# Substitutions in a nanobody against Cas2

The target is the CRISPR-associated endoribonuclease Cas2 from Actinomycetes: MDLLVTYDVETVTPRGQRRLRKVAKTCEAYGHRVQQSVFEVVCRETDKVRLVAALQEVIDPAQDTIRIYRLPAHALDDVEHLGKPRLIEPRGALVI

The starting binder is a nanobody (VHH) of 122 residues: AVQLQASGGGFVQPGGSLRLSCAASGFTDDVYPMNWFRQAPGKEREFVSEILIEIDATYYADSVKGRFTISRDNSKNTVYLQMNSLRAEDTATYYCAKSKPDVGYSEREYYWGQGTQVTVSS

Here is the predicted structure of the unmutated complex.
């Protein structure tokens, strides 16, 4: 399945900044960063369940939000890019 | 080169305990999870436990929650699975695995260690 994961973590406090780092690292374990707070994920259903459980352990539900969009198969192959390519280094070659 | 070596399997009575070890080498970071899977005869391989080392997070299959504990030793790059209150249905070959870096938009792949047999029987 193809997922788009977006998050908005409160970063005013040092504890919020730590949660932001943990959310980002959790998403990096399963997918590719494409924007500052946006990841694209291709996974099995069991991987999604583990990702969600890990994110729930990290966030503060009173301060943070995460949205996970389930996309049609291969939707992530057809993404239109506008403007300057954002270079984000996943655990491999960057994709623009 | 990535190498994974699982050990610590054996024969144990119901209610007993075992500790599995997985020594990992060839990895330069801790972003990608370390996992335990198991496969009983005639069954598909199933997820048991996962550790995301960088954020100190663990996850367990419902069937082992409260009985199994995954942990690690950073100085030895070793992951452990402590199995308590073992039952006959825990009899399986246990595999340690590490998630591969996702080099494309594909489903998660793993580096696999050799399995270690756990047998729970009276």
């Amino acid at each position: 399945m193809d997922l788009l994961v977006t998050y908005d973590v409160e970063t005013v406090t040092p504890r919020g900044q730590r949660r932001l780092r943990k959310v980002a690292k959790t998403c990096e374990a399963y997918g590719h960063r494409v924007q500052q707070s946006v990841f694209e994920v291709v996974c099995r259903e069991t991987d999604k369940v583990r990702l969600v459980a890990a994110l729930q352990e990290v966030i503060d539900p009173a301060q943070d939000t995460i949205r996970i969009y389930r996309l049609p198969a291969h939707a992530l192959d057809d993404v239109e890019h506008l403007g300057k390519p954002r270079l984000i280094e996943p655990r491999g070659a960057l994709v623009i | 080169a990535v190498q994974l070596q699982a050990s610590g399997g054996g024969f144990v009575q119901p209610g007993g305990s075992l500790r599995l070890s997985c020594a990992a080498s060839g990895f330069t970071d801790d972003v990608y999870p370390m996992n335990w899977f198991r496969q009983a005869p005639g069954k598909e391989r199933e997820f048991v436990s996962e550790i995301l080392i960088e954020i100190d997070a663990t996850y367990y299959a419902d069937s082992v929650k409260g009985r199994f504990t995954i942990s690690r030793d950073n100085s030895k790059n070793t992951v452990y699975l402590q199995m308590n209150s073992l039952r006959a249905e825990d009899t399986a070959t246990y595999y340690c695995a590490k998630s591969k870096p996702d080099v494309g938009y594909s489903e998660r792949e793993y580096y696999w260690g050799q399995g270690t047999q756990v047998t729970v029987s009276s």

The site on Cas2 includes two helical stretches, Lys22 to Tyr30 and Asp47 to Glu57, along with strand residues His32, Glu40 and Val42 and loop residue Arg44. It mixes charged side chains with nonpolar surface.

All structures and outcomes described here are computed, and none has been measured in an experiment. Numbering runs sequentially along each chain and follows no antibody scheme. Each variant makes one substitution in the reference, meaning the best binder so far.

## Methionine in place of Tyr59

Binder Tyr59, in CDR2, rests against target Arg50 and Ala53. If methionine is introduced here, binding is predicted to weaken, so tyrosine stays.

The variant cannot be placed reliably on the target. A flat ring may support the arginine side chain better than flexible methionine does.

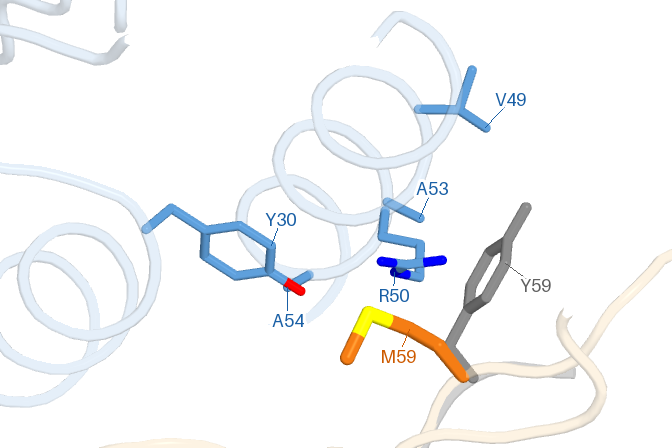
Methionine in place of Tyr59 near target Val49, Arg50 and Ala53, with the old side chain gray, the new one orange and target residues blue. Only one of the repeated predictions is pictured each time, with dashes for its possible hydrogen bonds; only those that persist from model to model count as bonds in the text.

## Asparagine in place of Gly104

Gly104, in the binder's CDR3, only grazes target His32. The prediction for asparagine is that binding is up by a large margin, and this variant becomes the reference.

Asn104 makes no lasting contact itself. However, binder Pro101 gains packing against target Tyr30, Gly31 and His32, while binder Glu107 loses its packing against target Arg44. Replacing a flexible glycine may favor a loop shape that seats the proline.

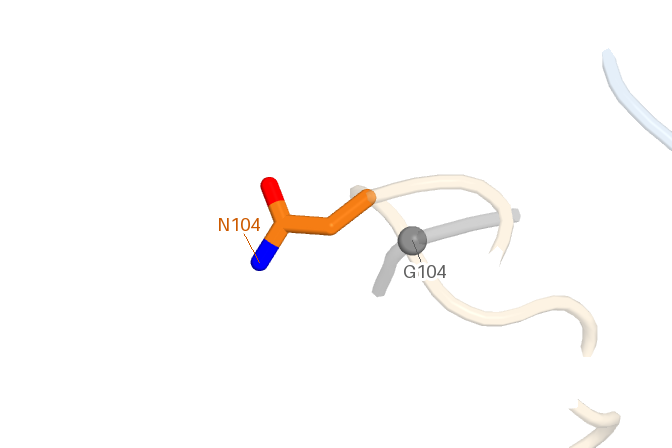
Asparagine in place of Gly104, with no target residue near enough to draw.

## Arginine in place of Ile55

Ile55 of CDR2 lies against target Lys22 and Lys25. After the change to arginine, predicted affinity is far lower, and the reference is unchanged.

No dependable bound arrangement emerges. A likely reason is repulsion between the added positive charge and the lysines.

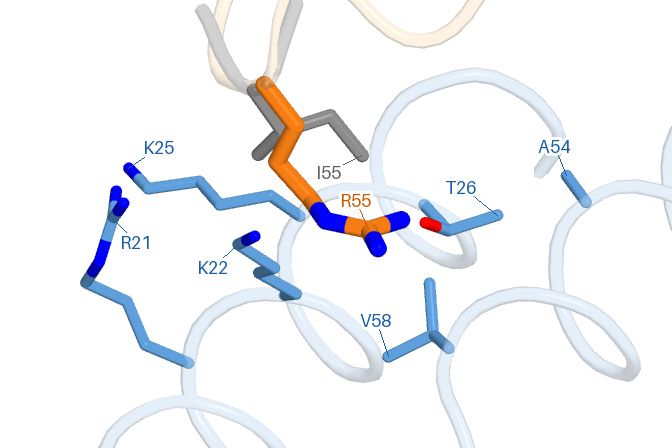
Arginine in place of Ile55, laid onto the earlier pose near target Arg21, Lys22 and Lys25.

## Valine in place of Ala57

Ala57 of CDR2 has no consistent contact with the target. If valine is introduced, binding is expected to stay about the same, and alanine is retained.

Val57 reaches target Ala54 and Glu57. CDR3 also gains contacts with target His32 and Arg44, but binder Pro101 leaves target Tyr30, Gly31 and His32. These gains and losses may cancel.

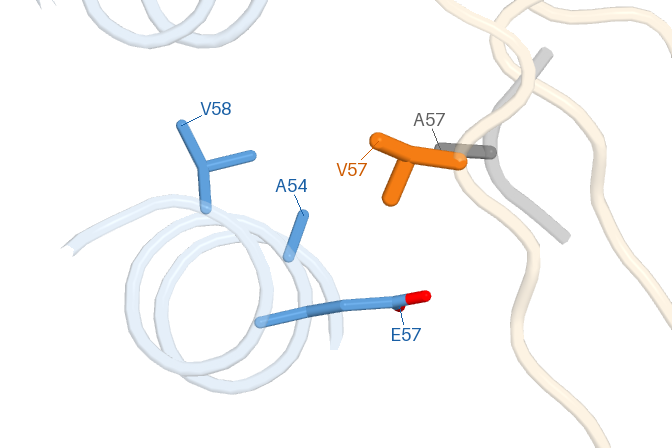
Valine in place of Ala57, beside target Ala54, Glu57 and Val58.

## Leucine in place of Tyr105

Tyr105 of CDR3 sits against target His32, Glu40, Val42 and Leu76, and hydrogen-bonds to that glutamate. For leucine, the computed call is that binding is sharply down. Tyrosine stays.

The model finds no convincing placement for this variant. Leucine is hydrophobic but lacks the ring and hydroxyl that probably suit this partly polar patch.

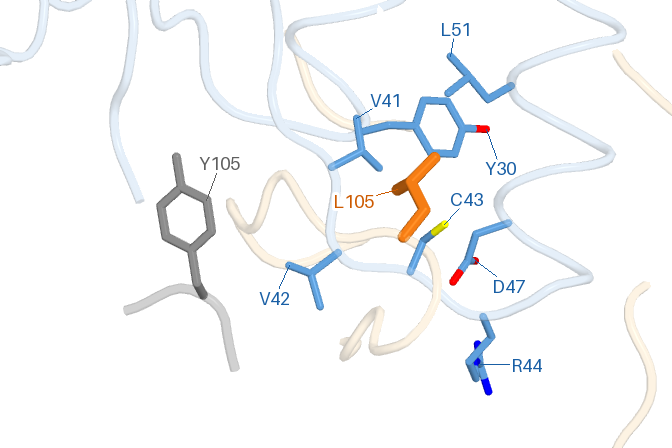
Leucine in place of Tyr105, laid onto the earlier pose near target Tyr30, Val42 and Cys43.

## Glycine in place of Pro101

Pro101 of CDR3 covers the target stretch from Ala29 to His32. With glycine here, modelled affinity is much lower, so proline is kept.

How this variant would sit on Cas2 is uncertain. Glycine removes both a packing surface and a backbone restraint, and either loss could matter.

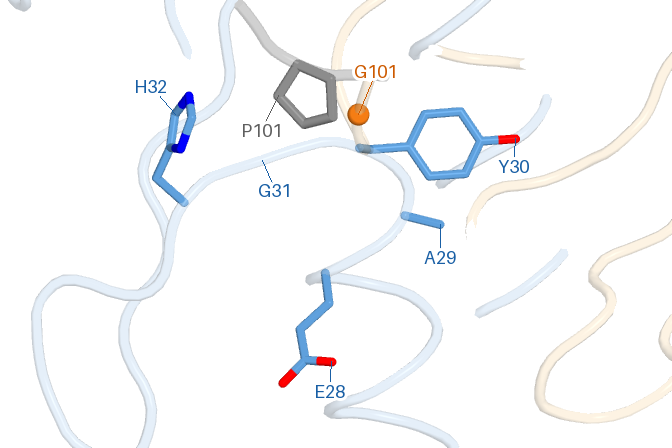
Glycine in place of Pro101, laid onto the earlier pose beside target Glu28 to His32.

## Threonine in place of Val103

Val103 of CDR3 brushes target His32. If threonine replaces it, binding is predicted to weaken greatly, and the substitution is dropped.

Thr103 lightly touches target His32 and Ala93. The rest of CDR3 trades contacts just as it does in the neutral Val57 variant, so the contacts do not explain a loss this large.

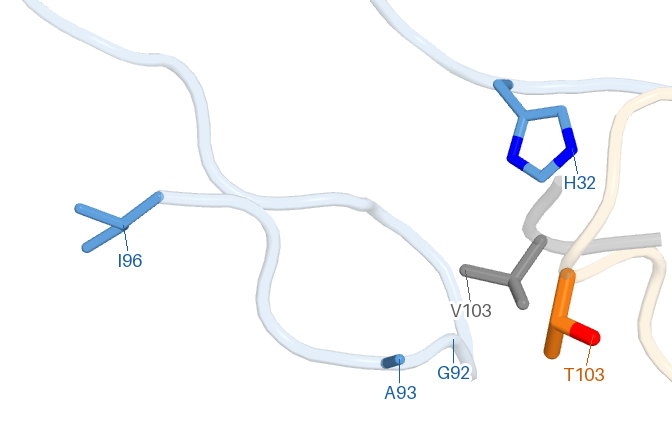
Threonine in place of Val103, near target His32, Gly92, Ala93 and Ile96.

## Leucine in place of Arg108

Arg108 of CDR3 hydrogen-bonds to the backbone of target Ala29 and leans on target Tyr30. The prediction for leucine is that binding is down, so arginine remains.

Leu108 still meets target Tyr30 and adds target Cys43, while binder Glu107 gains packing against target Cys43 and Arg44. These additions apparently cannot make up for the hydrogen bond, which a leucine side chain cannot form.

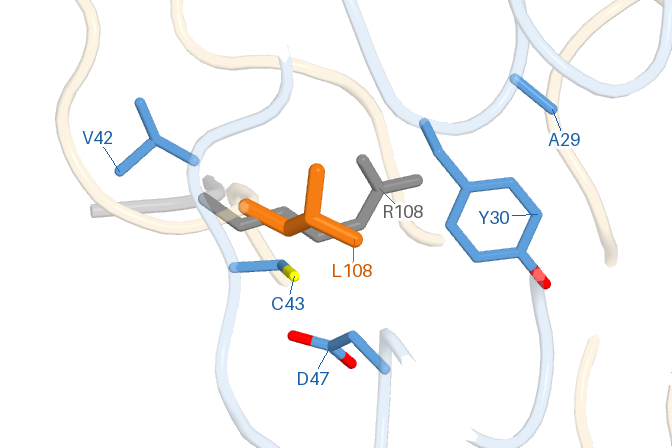
Leucine in place of Arg108, near target Ala29, Tyr30 and Cys43.

## Glycine in place of Arg108

This substitution removes the binder side chain that touches target Ala29 and Tyr30. Afterward, computed affinity is far lower, and the reference stands.

No reliable complex is obtained. Glycine can supply neither the side-chain hydrogen bond nor the packing that leucine preserves, which may explain the larger penalty.

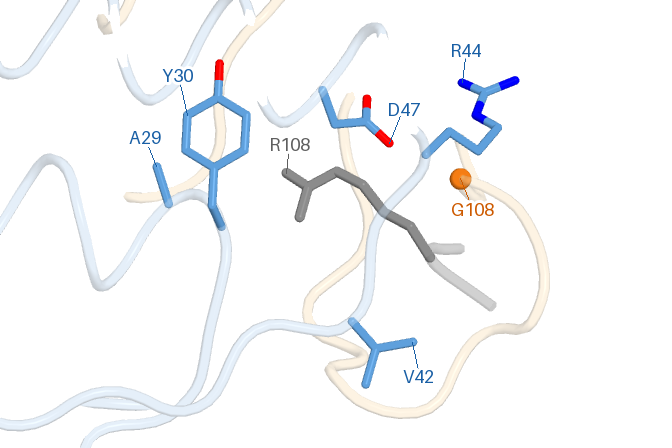
Glycine in place of Arg108, laid onto the earlier pose near target Ala29 and Tyr30.

## Valine in place of Ile55

Binder Ile55 contacts target Lys22 and Lys25, and valine is one carbon smaller. If it is introduced, binding is predicted to improve. This variant, which also carries Asn104, becomes the reference.

Val55 touches only target Lys22, and binder Ala57 now meets target Ala54. The smaller branched side chain may let CDR2 settle against the helices without bringing positive charge to the lysines.

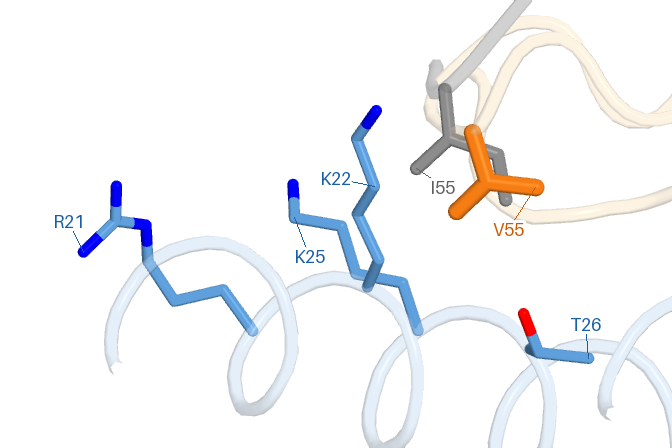
Valine in place of Ile55, near target Lys22, Lys25 and Thr26.

## Valine in place of Tyr105

In the updated reference, binder Tyr105 still contacts target His32, Glu40, Val42 and Leu76. The modelled call for valine is that binding is down, and it is not carried forward.

The binder shifts. Val105 lies against target Tyr30, Cys43 and Asp47 and forms a backbone-to-backbone hydrogen bond with target Val42. Binder Pro33 and Pro101 both lose packing, suggesting that the new fit comes at a cost elsewhere.

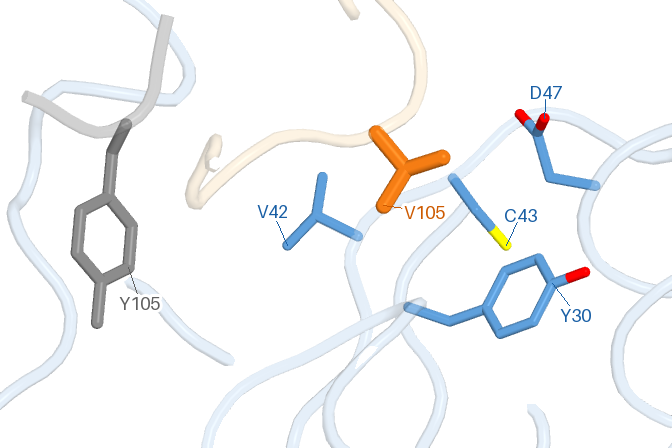
Valine in place of Tyr105 near target Tyr30, Val42, Cys43 and Asp47, with the old binder laid onto the new pose.

## Serine in place of Tyr105

Binder Tyr105 combines ring packing with a hydrogen bond to target Glu40, while serine offers a hydroxyl on a short side chain. After this substitution, predicted affinity is much lower, so tyrosine is retained.

Ser105 only skims target Val42 in a shifted pose. Some contacts form elsewhere, but binder Leu52 loses target Thr26, and binder Tyr59 loses target Val49 and Ala53. A hydroxyl seems insufficient without the ring's reach and bulk.

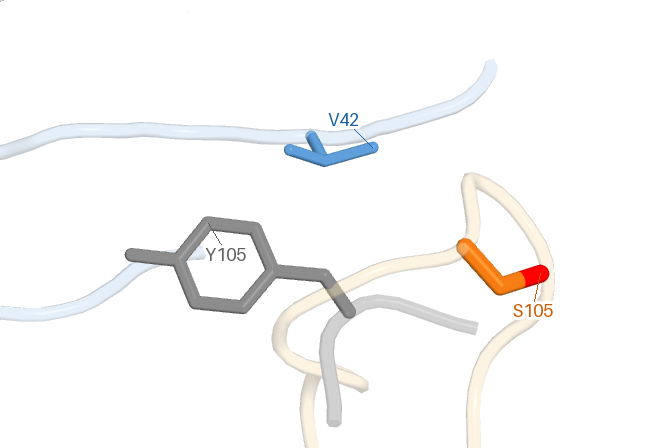
Serine in place of Tyr105 beside target Val42, with the old binder laid onto the new pose.

## Leucine in place of Tyr105, alongside Val55

Leucine again replaces the tyrosine that contacts target His32, Glu40, Val42 and Leu76, now in a binder carrying Val55. Binding is expected to weaken greatly, leaving the reference as it is.

This time a shifted pose emerges, with Leu105 against target Tyr30, Cys43 and Asp47 and its backbone hydrogen-bonded to that of target Val42. Binder Pro101 loses target Tyr30, Gly31 and His32. Leucine fares worse than the smaller valine, so hydrophobic bulk alone is unlikely to be what this position needs.

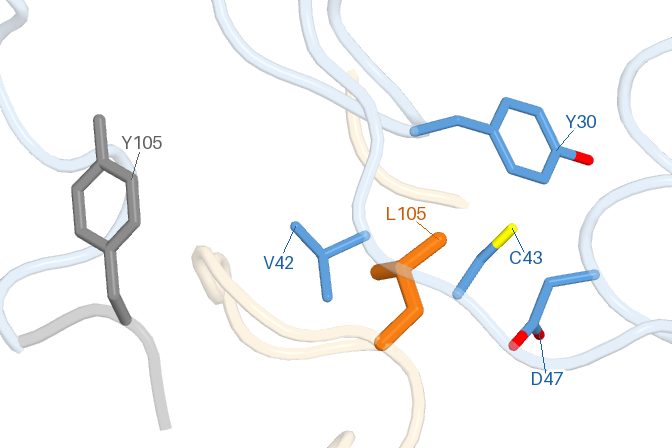
Leucine in place of Tyr105 near target Tyr30, Val42, Cys43 and Asp47, with the old binder laid onto the new pose.

## Glycine in place of Glu54

Glu54 of CDR2 lies along target Lys25 and forms a salt bridge with it. For glycine, predicted binding is flat, and the reference keeps glutamate.

Gly54 has no stable contact, but binder Asp30 now pairs with target Lys25, which may compensate. The salt bridge between binder Glu107 and target Arg44 also disappears, with no evident net cost.

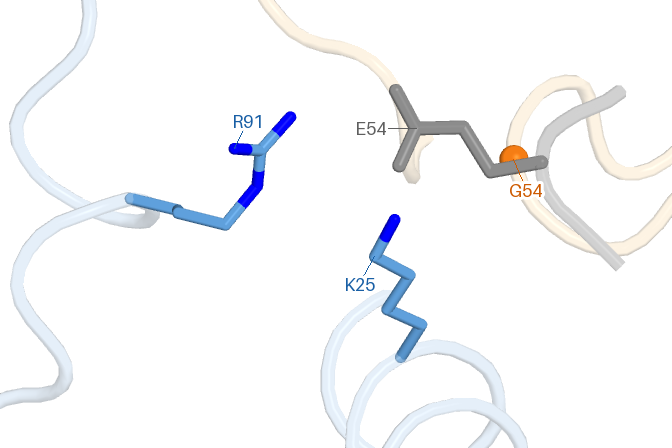
Glycine in place of Glu54, with target Lys25 and Arg91.

## Threonine in place of Tyr105

Threonine puts a branched, hydroxyl-bearing side chain where binder Tyr105 meets the patch around target Glu40. After the change, modelled affinity is lower, and tyrosine stays.

The pose moves, and Thr105 makes only a backbone-to-backbone hydrogen bond with target Val42. Binder Val103 and Asn104 take over the contacts that Pro101 loses with target Tyr30, Gly31 and His32, perhaps softening the loss of the ring.

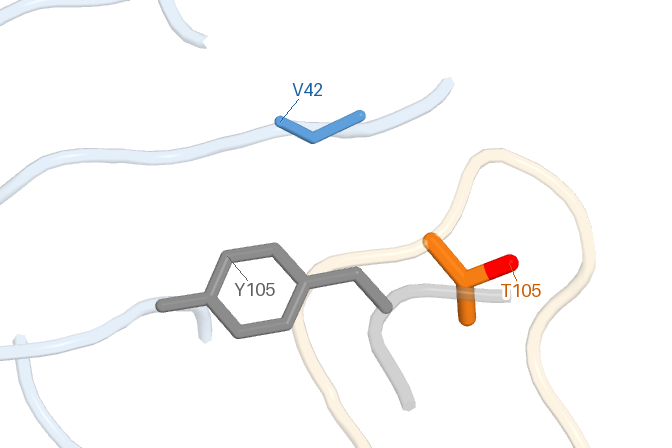
Threonine in place of Tyr105 beside target Val42, with the old binder laid onto the new pose.

## Glycine in place of Leu52

Leu52 of CDR2 nestles against target Thr26, Ala29 and Tyr30. If glycine is introduced, binding is predicted to weaken severely, so leucine is kept.

The variant has no well-defined position on the target. Removing the side chain probably leaves a gap over this largely nonpolar face of the helix.

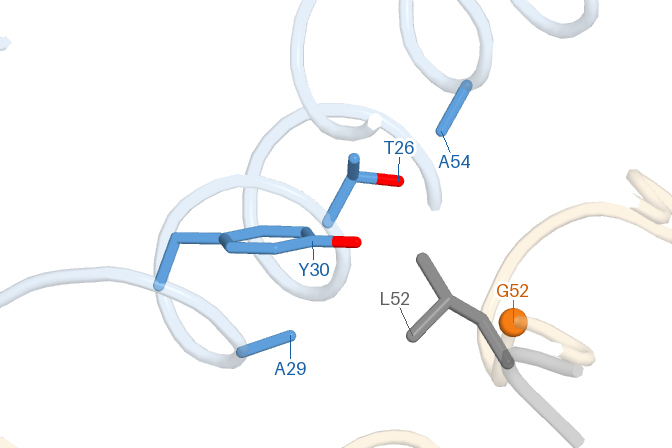
Glycine in place of Leu52, laid onto the earlier pose near target Thr26, Ala29 and Tyr30.

## Tyrosine in place of Asp102

Asp102 of CDR3 hydrogen-bonds through its backbone to target His32. The computed call for tyrosine is that binding is steeply down, and aspartate remains.

Tyr102 rests against target His32 and Pro90, but the binder shifts, the hydrogen bond is gone, and binder Pro101 leaves target Tyr30, Gly31 and His32. Accommodating the large ring may unseat the loop.

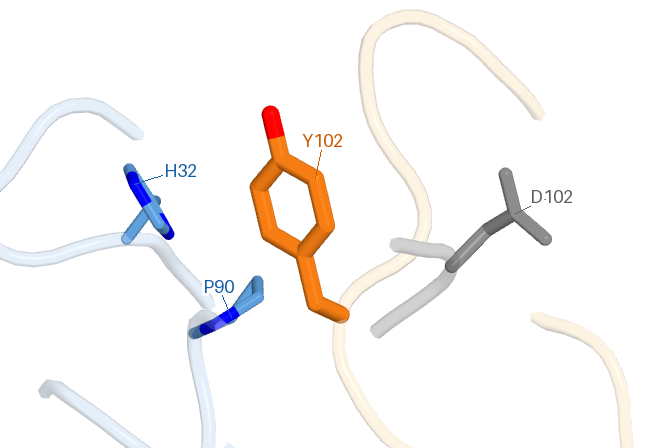
Tyrosine in place of Asp102 near target His32 and Pro90, with the old binder laid onto the new pose.

## Tyrosine in place of Val31

Val31 of CDR1 touches target Lys25, Glu28 and Ala29. With tyrosine here, predicted affinity is far lower, and valine is retained.

No trustworthy bound structure results. The space against the helix may be too tight for an aromatic ring.

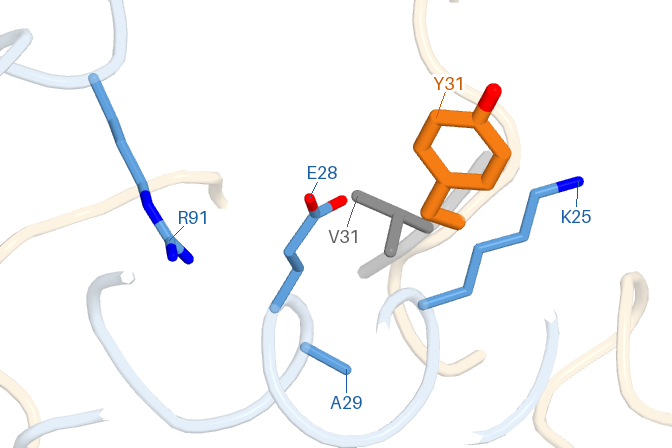
Tyrosine in place of Val31, near target Lys25, Glu28, Ala29 and Arg91.

## Aspartate in place of Asn35

Asn35 of CDR1 makes no sustained contact with the target. If aspartate is introduced, binding is expected to improve, and this variant becomes the reference.

Asp35 just reaches target Arg50, while binder Glu54 loses its packing against target Lys25 but keeps the salt bridge. With so little new contact, attraction between the added negative charge and the arginine is a plausible explanation.

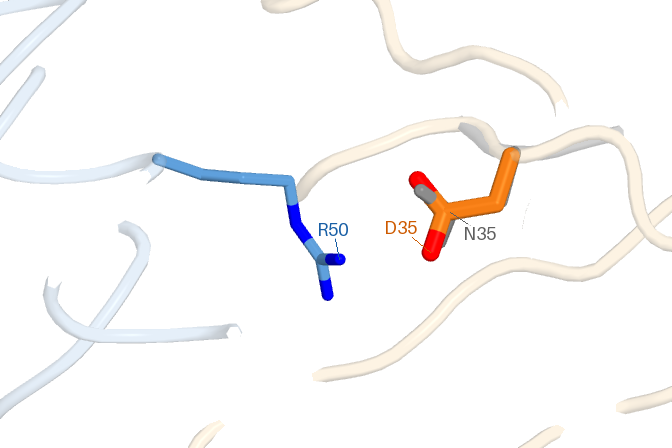
Aspartate in place of Asn35, beside target Arg50.

## The design with Asp35, Val55 and Asn104

The best design of the series carries these three substitutions and is predicted to bind far better than the start, with a confidently modelled interface.

Its sequence is: AVQLQASGGGFVQPGGSLRLSCAASGFTDDVYPMDWFRQAPGKEREFVSEILIEVDATYYADSVKGRFTISRDNSKNTVYLQMNSLRAEDTATYYCAKSKPDVNYSEREYYWGQGTQVTVSS

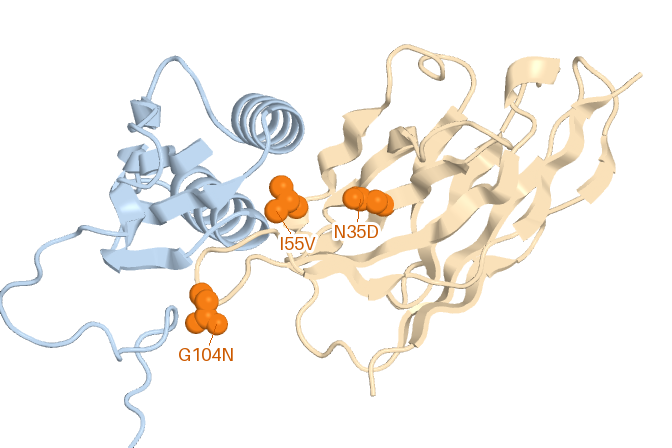
The whole final complex, with the target pale blue, the binder pale orange, and binder Asp35, Val55 and Asn104 as orange spheres.

## What this target wants from a binder

The predictions favor close packing around target Ala29 to His32. On the binder, that means a compact side chain at Val31, a hydrophobic one at Leu52, the ring of Pro101, and Arg108 for both packing and a hydrogen bond to the target backbone. Tyrosine is preferred to every alternative tried at binder position 105, probably because it both covers the strand surface and reaches target Glu40. Within CDR3, Asp102, Val103 and Asn104 are favored despite little side-chain contact, possibly because they shape the loop.

Around target Arg50, the predictions favor the ring of binder Tyr59 and negative charge, with binder Asp35 joining the salt-bridging Glu50. Near target Lys22, a small hydrophobic residue at binder position 55 does best. Binder positions 54 and 57 each tolerate the one substitution tried.

The changes to avoid, on these predictions, are positive charge at binder position 55, large rings at 31 or 102, threonine at 103, and glycine at 52, 101, 104 or 108. A new side chain can gain contacts while predicted binding falls, so judge each substitution by what happens across the whole interface.